The target was a C6 domain-containing protein from Caenorhabditis.

Target sequence (possibly a single domain of the protein): MVPVEEAEKAGVSSTNKTRNSDTGCFVQTVQCTSSSESETSETYIQFNKGRKGLFAAVQQTIQLFCNEQGKWEFRHSRLTLTVTALTCLAT

Starting nanobody, numbered sequentially along the chain: QVQLQESGGGLVQPGGSLRLSCAASGDISDYFKIGWYRQSPGKQRELVATIRRILVEDHVYSVKGRFTISRENAKNAWYLQMNSLKPEDTGVYYCHAFNPDGGESWGQGTQVTVSS

In silico complex, binder last:
């Protein structure tokens, strides 16, 4: 599983109980939720402690897929990102 | 931490236009989100428009088609063009920026009043 951590007004949960039959690998599902009382609060998922990430409303859920090399990937449109760490934040 | 200052607010008649500016004290080219929020009396602050970095791409979003956000990295500034203004657009408009390393920054707000 990719390690997940919380920062700034956020809660994170992660499960990897789903198998993707196409890959023969586990799928890790990560839910990032704002603990802010503001209805306009947004969640941010930061990948690899770096400069790539995802914004969504007060809650977002993403899936990571295991590739043939046993590495976890986030897949978005035509981009594939190897994920080794994930931080959930909220504004 | 970046400091933000709004300008361009004021009194305008319905159907009019305003352009708000946000000046930042430092480099904003790497910021993951820049945007505009507004707050009417007795209501919670609400999103108006943003430019968000998703992975390596900038994604531009505006709640209303009458409002357009743009940015000028060379001037460390971004803008909100507001057209066809209506009385319900009255409120205090705040610029906002976010970077995981530097956290959130908010401006002090600029009043926009749409009244006949």
């Amino acid at each position: 599983m990719v390690p997940v951590e919380e920062a700034e007004k956020a809660g994170v949960s992660s499960t990897n109980k789903t198998r993707n039959s196409d890959t023969g690998c586990f799928v890790q599902t990560v839910q990032c939720t704002s603990s802010s009382e503001s209805e306009t609060s947004e969640t941010y998922i930061q990948f690899n402690k770096g400069r790539k990430g995802l914004f969504a409303a007060v809650q977002q859920t993403i899936q990571l897929f295991c590739n043939e090399q046993g590495k976890w990937e986030f897949r978005h449109s035509r981009l594939t990102l190897t994920v080794t760490a994930l931080t959930c934040l909220a504004t | 931490q970046v400091q933000l200052q709004e300008s361009g607010g004021g009194l305008v008649q319905p159907g009019g236009s305003l352009r708000l500016s946000c000046a930042a004290s430092g480099d904003i080219s790497d910021y993951f989100k820049i945007g505009w929020y507004r707050q009417s009396p007795g209501k919670q602050r609400e999103l108006v428009a943003t430019i968000r970095r998703i992975l390596v791409e900038d994604h531009v979003y505006s709640v209303k088609g009458r409002f357009t956000i743009s940015r000028e990295n060379a001037k460390n500034a971004w803008y909100l063009q507001m057209n066809s203004l209506k009385p319900e657009d009255t409120g205090v408009y705040y610029c906002h920026a976010f970077n995981p390393d530097g956290g959130e920054s908010w401006g002090q707000g600029t009043q926009v009043t749409v009244s006949s």

All structures and effects on binding were computed rather than measured.

The predicted verdict on V56G was improved binding. Val56, in the binder's CDR2, had rested against target Lys52, whereas glycine only grazed target Arg51 and Lys52. Elsewhere, binder Phe32 gained contact with target Gln46. Removing a branched side chain may have given the loop more room or flexibility to settle against the target. This variant became the running best.

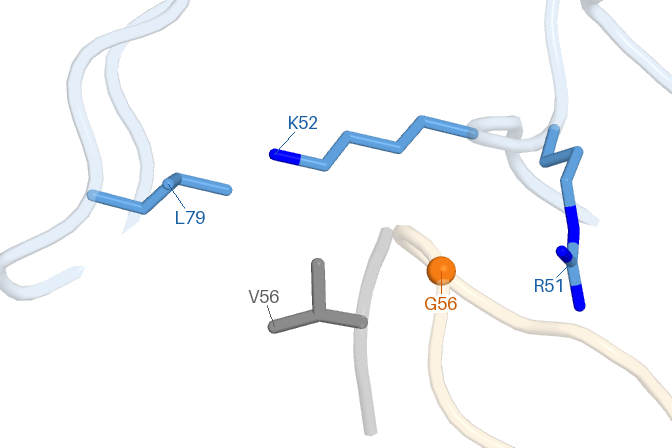
V56G near target Arg51, Lys52 and Leu79, with the old side chain in gray, the new one in orange and target residues in blue. Throughout, dashed lines are the polar contacts of just the one model drawn; the text goes by what most predictions agree on, which may be fewer bonds.

According to the structural model, F98R greatly decreased binding to the target. Phe98, in the binder's CDR3, had lain against target Tyr44, Phe55, Leu89 and Thr91, and with arginine there the nanobody could not be placed reliably. This largely aromatic and aliphatic surface probably suited a phenyl ring while offering little compensation for burying a charge. The mutation was discarded.

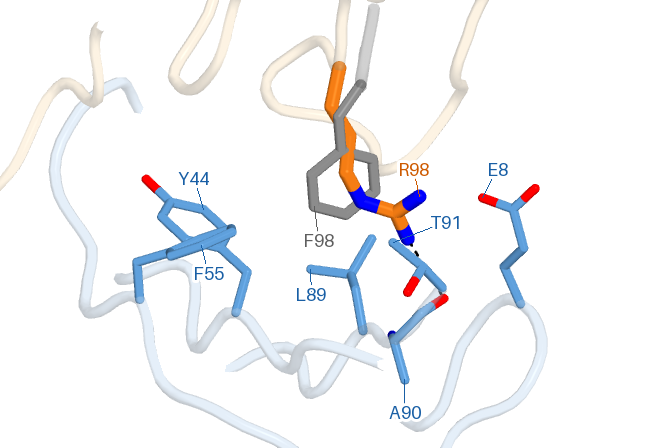
F98R with target Tyr44, Phe55, Leu89 and Thr91.

Against the running best, the L55D variant was predicted to bind far more weakly. Leu55 in CDR2 had formed a backbone-to-backbone hydrogen bond with target Gly53 and nestled against target Leu54, His76 and Leu79. The aspartate variant had no dependable binding mode, plausibly because a short, charged side chain was costly to strip of water and covered this mostly nonpolar patch poorly. Leucine was retained.

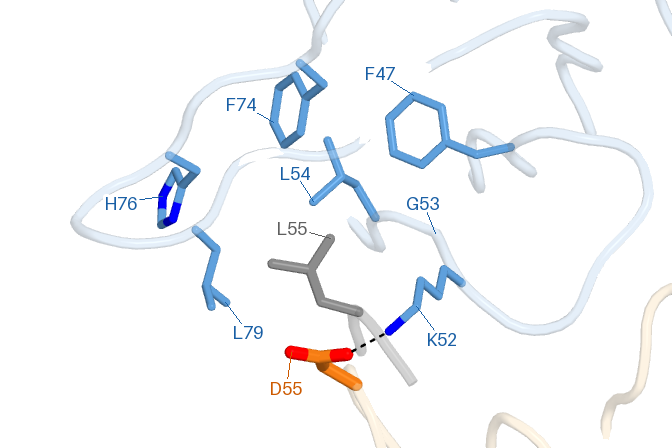
L55D with target Phe47, Gly53, Leu54, Phe74, His76 and Leu79.

For L55I, the computed verdict was reduced binding. Isoleucine preserved the backbone hydrogen bond to target Gly53 and the contacts with target Leu54 and Leu79, but touched target Phe74 in place of His76. Binder Asp30 also gained packing against target Arg51. Because the two isomers are similarly hydrophobic, the loss suggested that shape mattered, with branching next to the backbone fitting less well. The running best was unchanged.

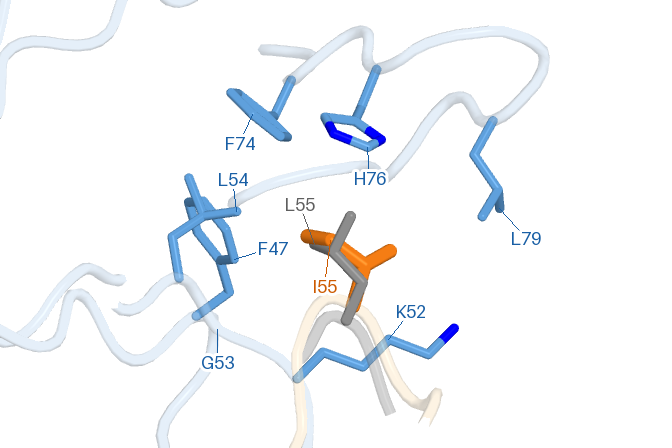
L55I with target Gly53, Leu54, Phe74, His76 and Leu79.

In the structural model, R52Y+R53M+P100Q decreased binding to the target. In CDR2, Tyr52 stayed against target Phe55 but lacked the salt bridge that arginine had made with target Glu42. Binder Arg53 had pressed against the like-charged target Arg51, while Met53 only skimmed target Tyr44, Gly53 and Phe55. In CDR3, Gln100 had the same marginal contact as proline with target Gln46 and Leu89. Binder Phe32 and Phe98 also lost contact with target Phe55, as did binder Leu55 with target Leu54. The missing salt bridge was a plausible cause, although this variant could not separate the mutations. It was not adopted.

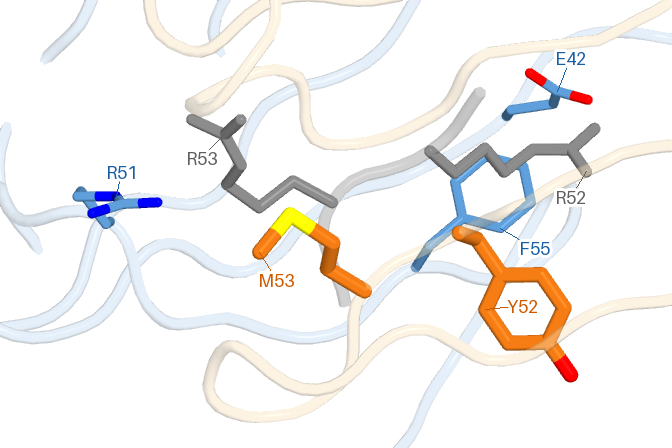
R52Y and R53M with target Glu42, Arg51 and Phe55.

Compared with the running best, the K33R variant was expected to bind much more weakly. Lys33 in CDR1 had paired with target Glu42 and leaned on target Phe55. Arginine conserved the charge, yet no reliable complex emerged. Its longer side chain and broad guanidinium group may not have fitted a site shared with binder Arg52, which engaged the same target residues. Lysine was kept.

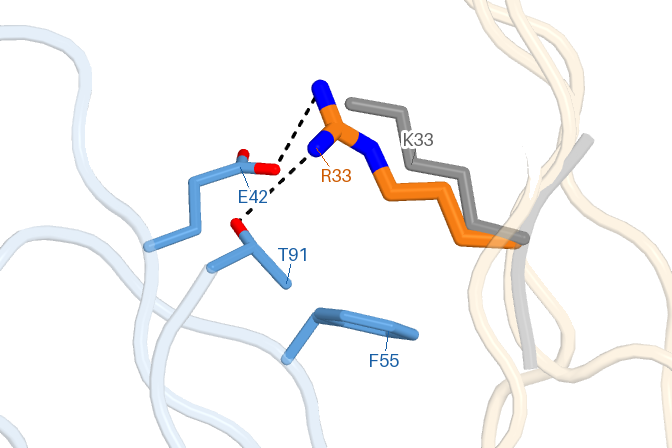
K33R with target Glu42, Phe55 and Thr91.

The predicted verdict on R52Y+D101G+E104D was sharply reduced binding. Binder Arg52 had bridged to target Glu42 and touched target Phe55. In CDR3, Glu104 had formed a salt bridge with target Lys9 and contacted target Thr91, whereas Asp101 had no stable partner. The variant could not be positioned with confidence, so its contacts were unknown. Removing one charge and shortening the reach of another may have weakened both ion pairs, and glycine may have loosened the loop, but no single mutation could be blamed. The set was dropped.

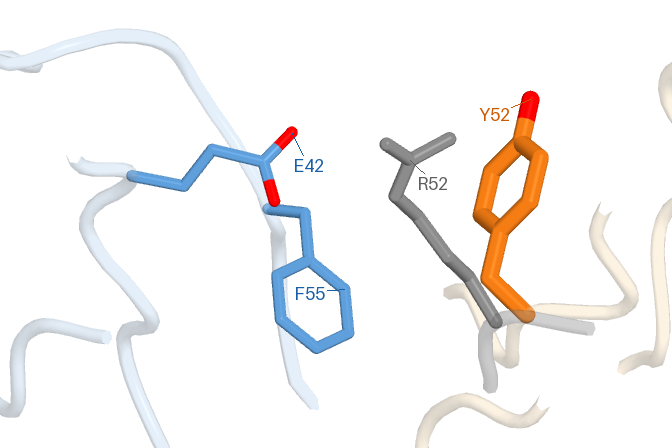
R52Y with target Glu42 and Phe55.

According to the model, F32Y+R52H+G56L decreased binding to the target. Phe32 in CDR1 had contacted target Tyr44, Gln46, Phe55 and Leu89. Tyrosine kept the first two, exchanged the others for target Arg51 and Gly53, and hydrogen-bonded to the backbone of target Gly50 and Lys52. Binder His52 still touched target Phe55 but made no salt bridge with target Glu42, and binder Leu56 lay against target Lys52.

The nanobody also shifted. Its Tyr37 gained a hydrogen bond to target Glu42, its Ile54 and Glu57 reached target His76 and Leu79, respectively, and its Arg53 no longer held a like charge near target Arg51. However, binder Leu55 parted from target Leu54, and binder Phe98 from target Phe55. The new contacts apparently did not repay the lost ion pair and nonpolar packing, and the variant was set aside.

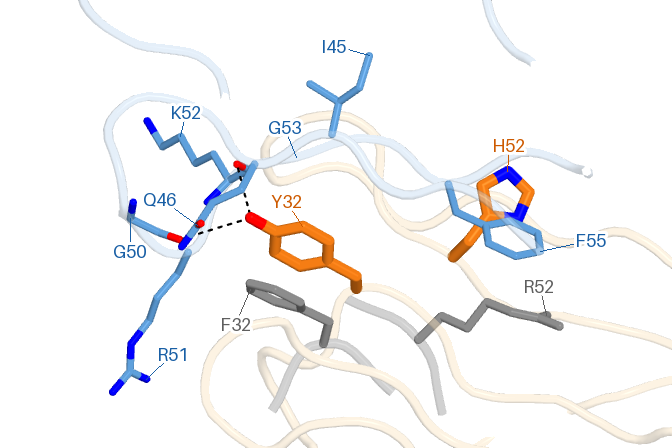
F32Y and R52H with target Gln46, Gly50, Arg51, Lys52, Gly53 and Phe55.

Relative to the running best, the R52E variant had far weaker predicted binding. It replaced the binder arginine that had engaged target Glu42 and Phe55, and no trustworthy arrangement of the complex was found. Charge reversal probably turned attraction to Glu42 into repulsion. This fitted the setbacks in variants carrying tyrosine or histidine here, and arginine remained in place.

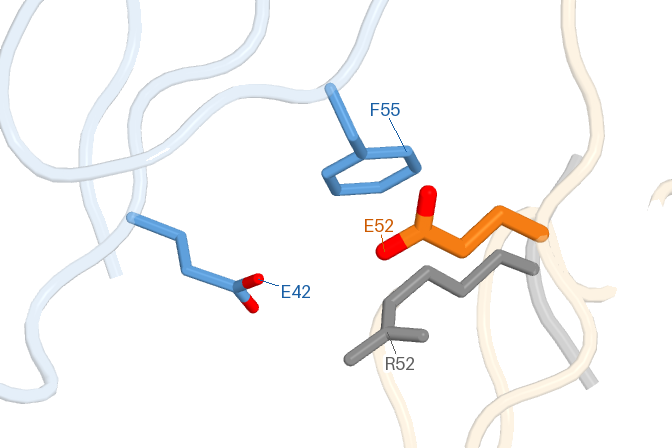
R52E with target Glu42 and Phe55.

The computed verdict on P100Q was improved binding. Binder Pro100 had only brushed target Gln46 and Leu89, and glutamine made no persistent contact, so the contacts did not explain the gain. Release of proline's backbone constraint on CDR3 was one possibility. The result suggested that the earlier loss with R52Y+R53M+P100Q had involved its CDR2 mutations. P100Q joined V56G in the running best.

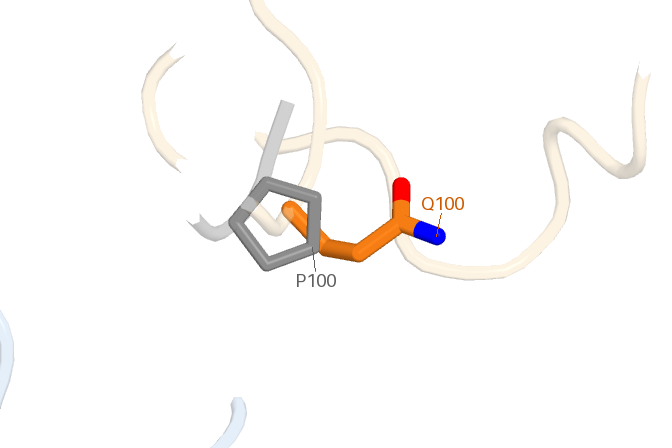
P100Q, with no target residue near enough to be drawn.

As modelled, F32M decreased binding to the target. In the running best, binder Phe32 touched target Tyr44, Gln46 and Phe55. Methionine kept both aromatic neighbours but traded Gln46 for target Leu89, and binder Glu104 lost its packing against target Thr91. A flexible, unbranched side chain may have filled this site less firmly. The mutation was not carried forward.

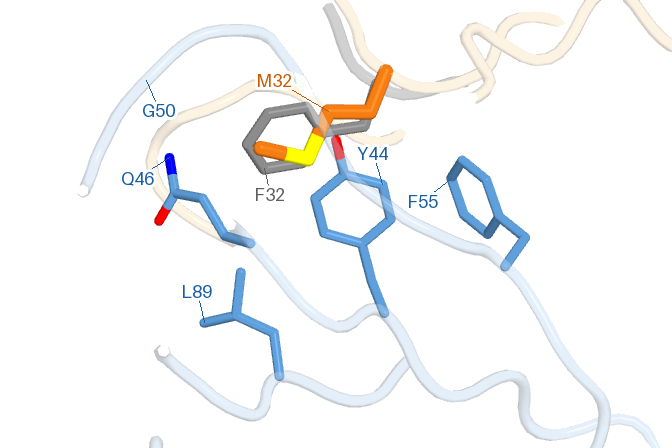
F32M with target Tyr44, Gln46, Phe55 and Leu89.

The R53S+D101R+G102L variant and the running best were predicted to bind about equally. Binder Arg53 had made only glancing contacts with target Tyr44, Arg51, Gly53 and Phe55, whereas serine hydrogen-bonded to the backbone of target Arg51. In CDR3, position 101 still had no steady partner, and position 102 went from grazing target Leu89 to grazing target Glu8. Target Arg51 gained a backbone hydrogen bond with binder Ser29 but lost its salt bridge with binder Asp30, and binder Phe32 picked up target Leu89. Gains and losses may have cancelled, and the running best stood.

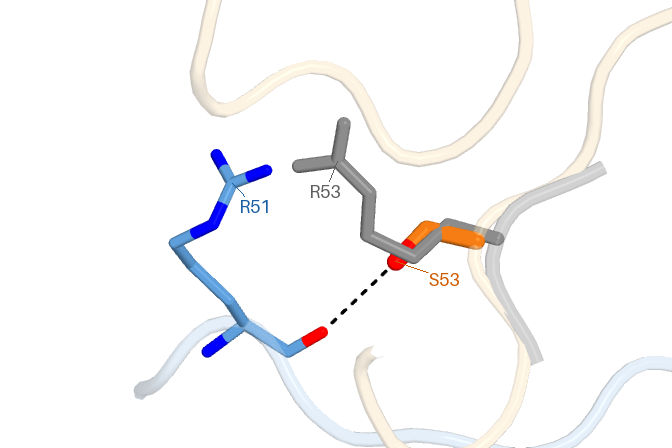
R53S with target Arg51.

The predicted verdict on F32L+I34E+R53S was improved binding. Binder Leu32 preserved the packing against target Tyr44 and Phe55 and contacted target Arg51 instead of Gln46. Binder Ser53 replaced arginine's glancing contacts by resting against target Arg51 and hydrogen-bonding to its backbone. Position 34 in CDR1 had no stable target contact before or after.

Target Arg51 lost its salt bridge with binder Asp30 but acquired one with binder Asp58, along with a backbone hydrogen bond from binder Tyr31 and a backbone-to-backbone bond with binder Gly56. Smaller side chains at binder positions 32 and 53 may have let the loops close around this arginine, although the contribution of each mutation was unresolved. All three entered the running best.

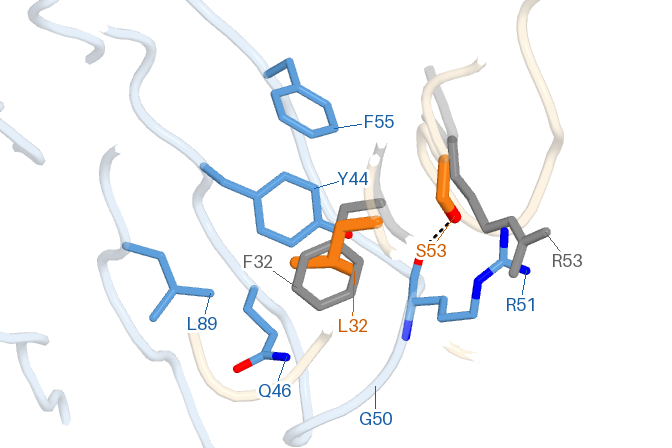
F32L and R53S with target Tyr44, Gln46, Arg51 and Phe55.

According to the structural model, G56K strongly decreased binding to the target. Lysine lay against target Lys52 and gave up glycine's backbone hydrogen bond with target Arg51. That arginine also lost its packing with binder Ser53 and its salt bridge with binder Asp58, although it was no longer close to the like charge of binder Arg71. Added bulk, perhaps aggravated by a positive charge beside a basic stretch of the target, probably disrupted this network. Glycine was retained.

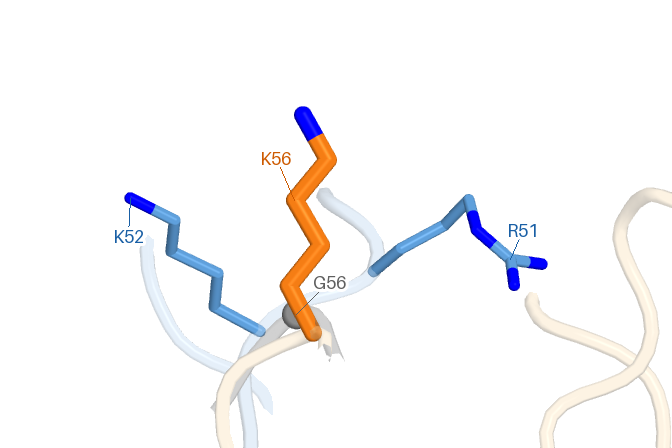
G56K with target Arg51 and Lys52.

Against the running best, the G56L variant was computed to bind far more weakly. Leucine made contact with target Arg51 and Lys52, but the backbone hydrogen bond with Arg51 again disappeared. Since a neutral residue was also costly, charge alone could not explain the preference at this position. Together with the gain from removing valine, this pointed to a need for glycine's small size or backbone freedom. The mutation was rejected.

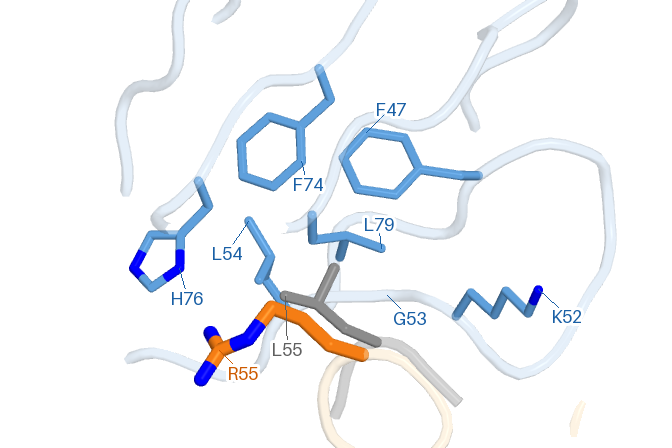
L55R with target Phe47, Gly53, Leu54, Phe74, His76 and Leu79.

The L55R variant, tested between G56K and G56L on the same running best, drew a predicted verdict of greatly reduced binding. Binder Leu55 had contacted target Phe47, Leu54, Phe74, His76 and Leu79. Arginine kept the backbone hydrogen bond with target Gly53 and still touched Leu54 and Leu79, but lost the rings of Phe47, Phe74 and His76. As with aspartate, a charged group appeared ill suited to this hydrophobic patch, and leucine was kept.

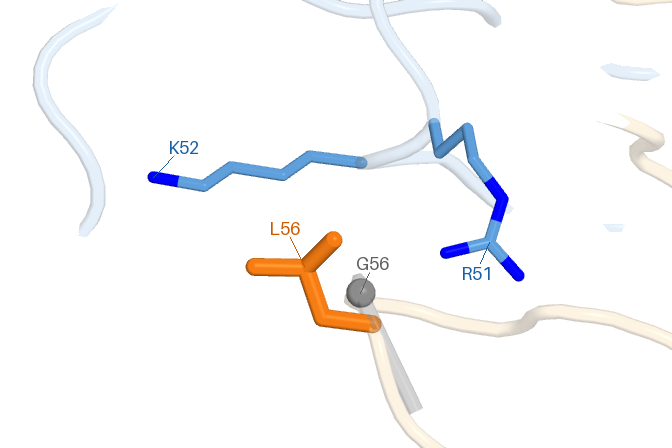
G56L with target Arg51 and Lys52.

The best design overall carried F32L+I34E+R53S+V56G+P100Q. It was predicted to bind far better than the starting nanobody, with moderate confidence in the modelled interface.

Final sequence: QVQLQESGGGLVQPGGSLRLSCAASGDISDYLKEGWYRQSPGKQRELVATIRSILGEDHVYSVKGRFTISRENAKNAWYLQMNSLKPEDTGVYYCHAFNQDGGESWGQGTQVTVSS

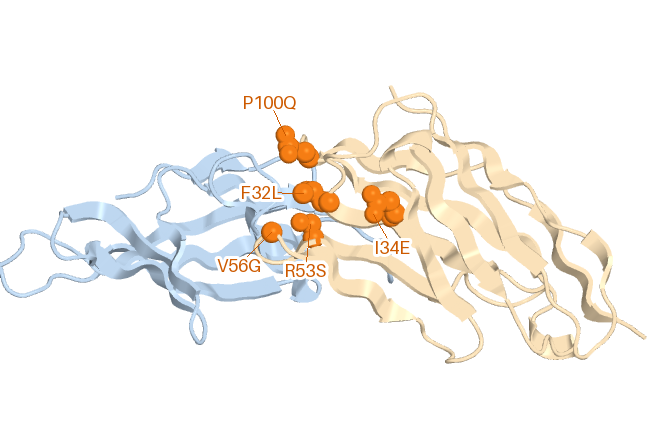
The whole final complex, with the target in pale blue, the binder in pale orange and side chains that differ from the start as orange spheres.

The predictions favored a binder that covered two largely nonpolar patches. Binder Leu55 suited the one formed by target Phe47, Leu54, Phe74, His76 and Leu79, while binder Phe98 and Leu32 covered the one around target Tyr44 and Phe55. Ion pairs accompanied this packing, linking binder Lys33 and Arg52 to target Glu42 and binder Glu104 to target Lys9. Around target Arg51, the favored arrangement combined the binder's small Ser53 and Gly56, both hydrogen-bonded to the target backbone, with its acidic Asp58. Glutamine was preferred to proline at binder position 100 and made a backbone hydrogen bond to target Gln46 in the final model. On the binder, the predictions disfavored either charge at position 55, arginine at 98, charge reversal at 52 and larger residues in place of Gly56, as well as the seemingly conservative L55I, K33R and F32M.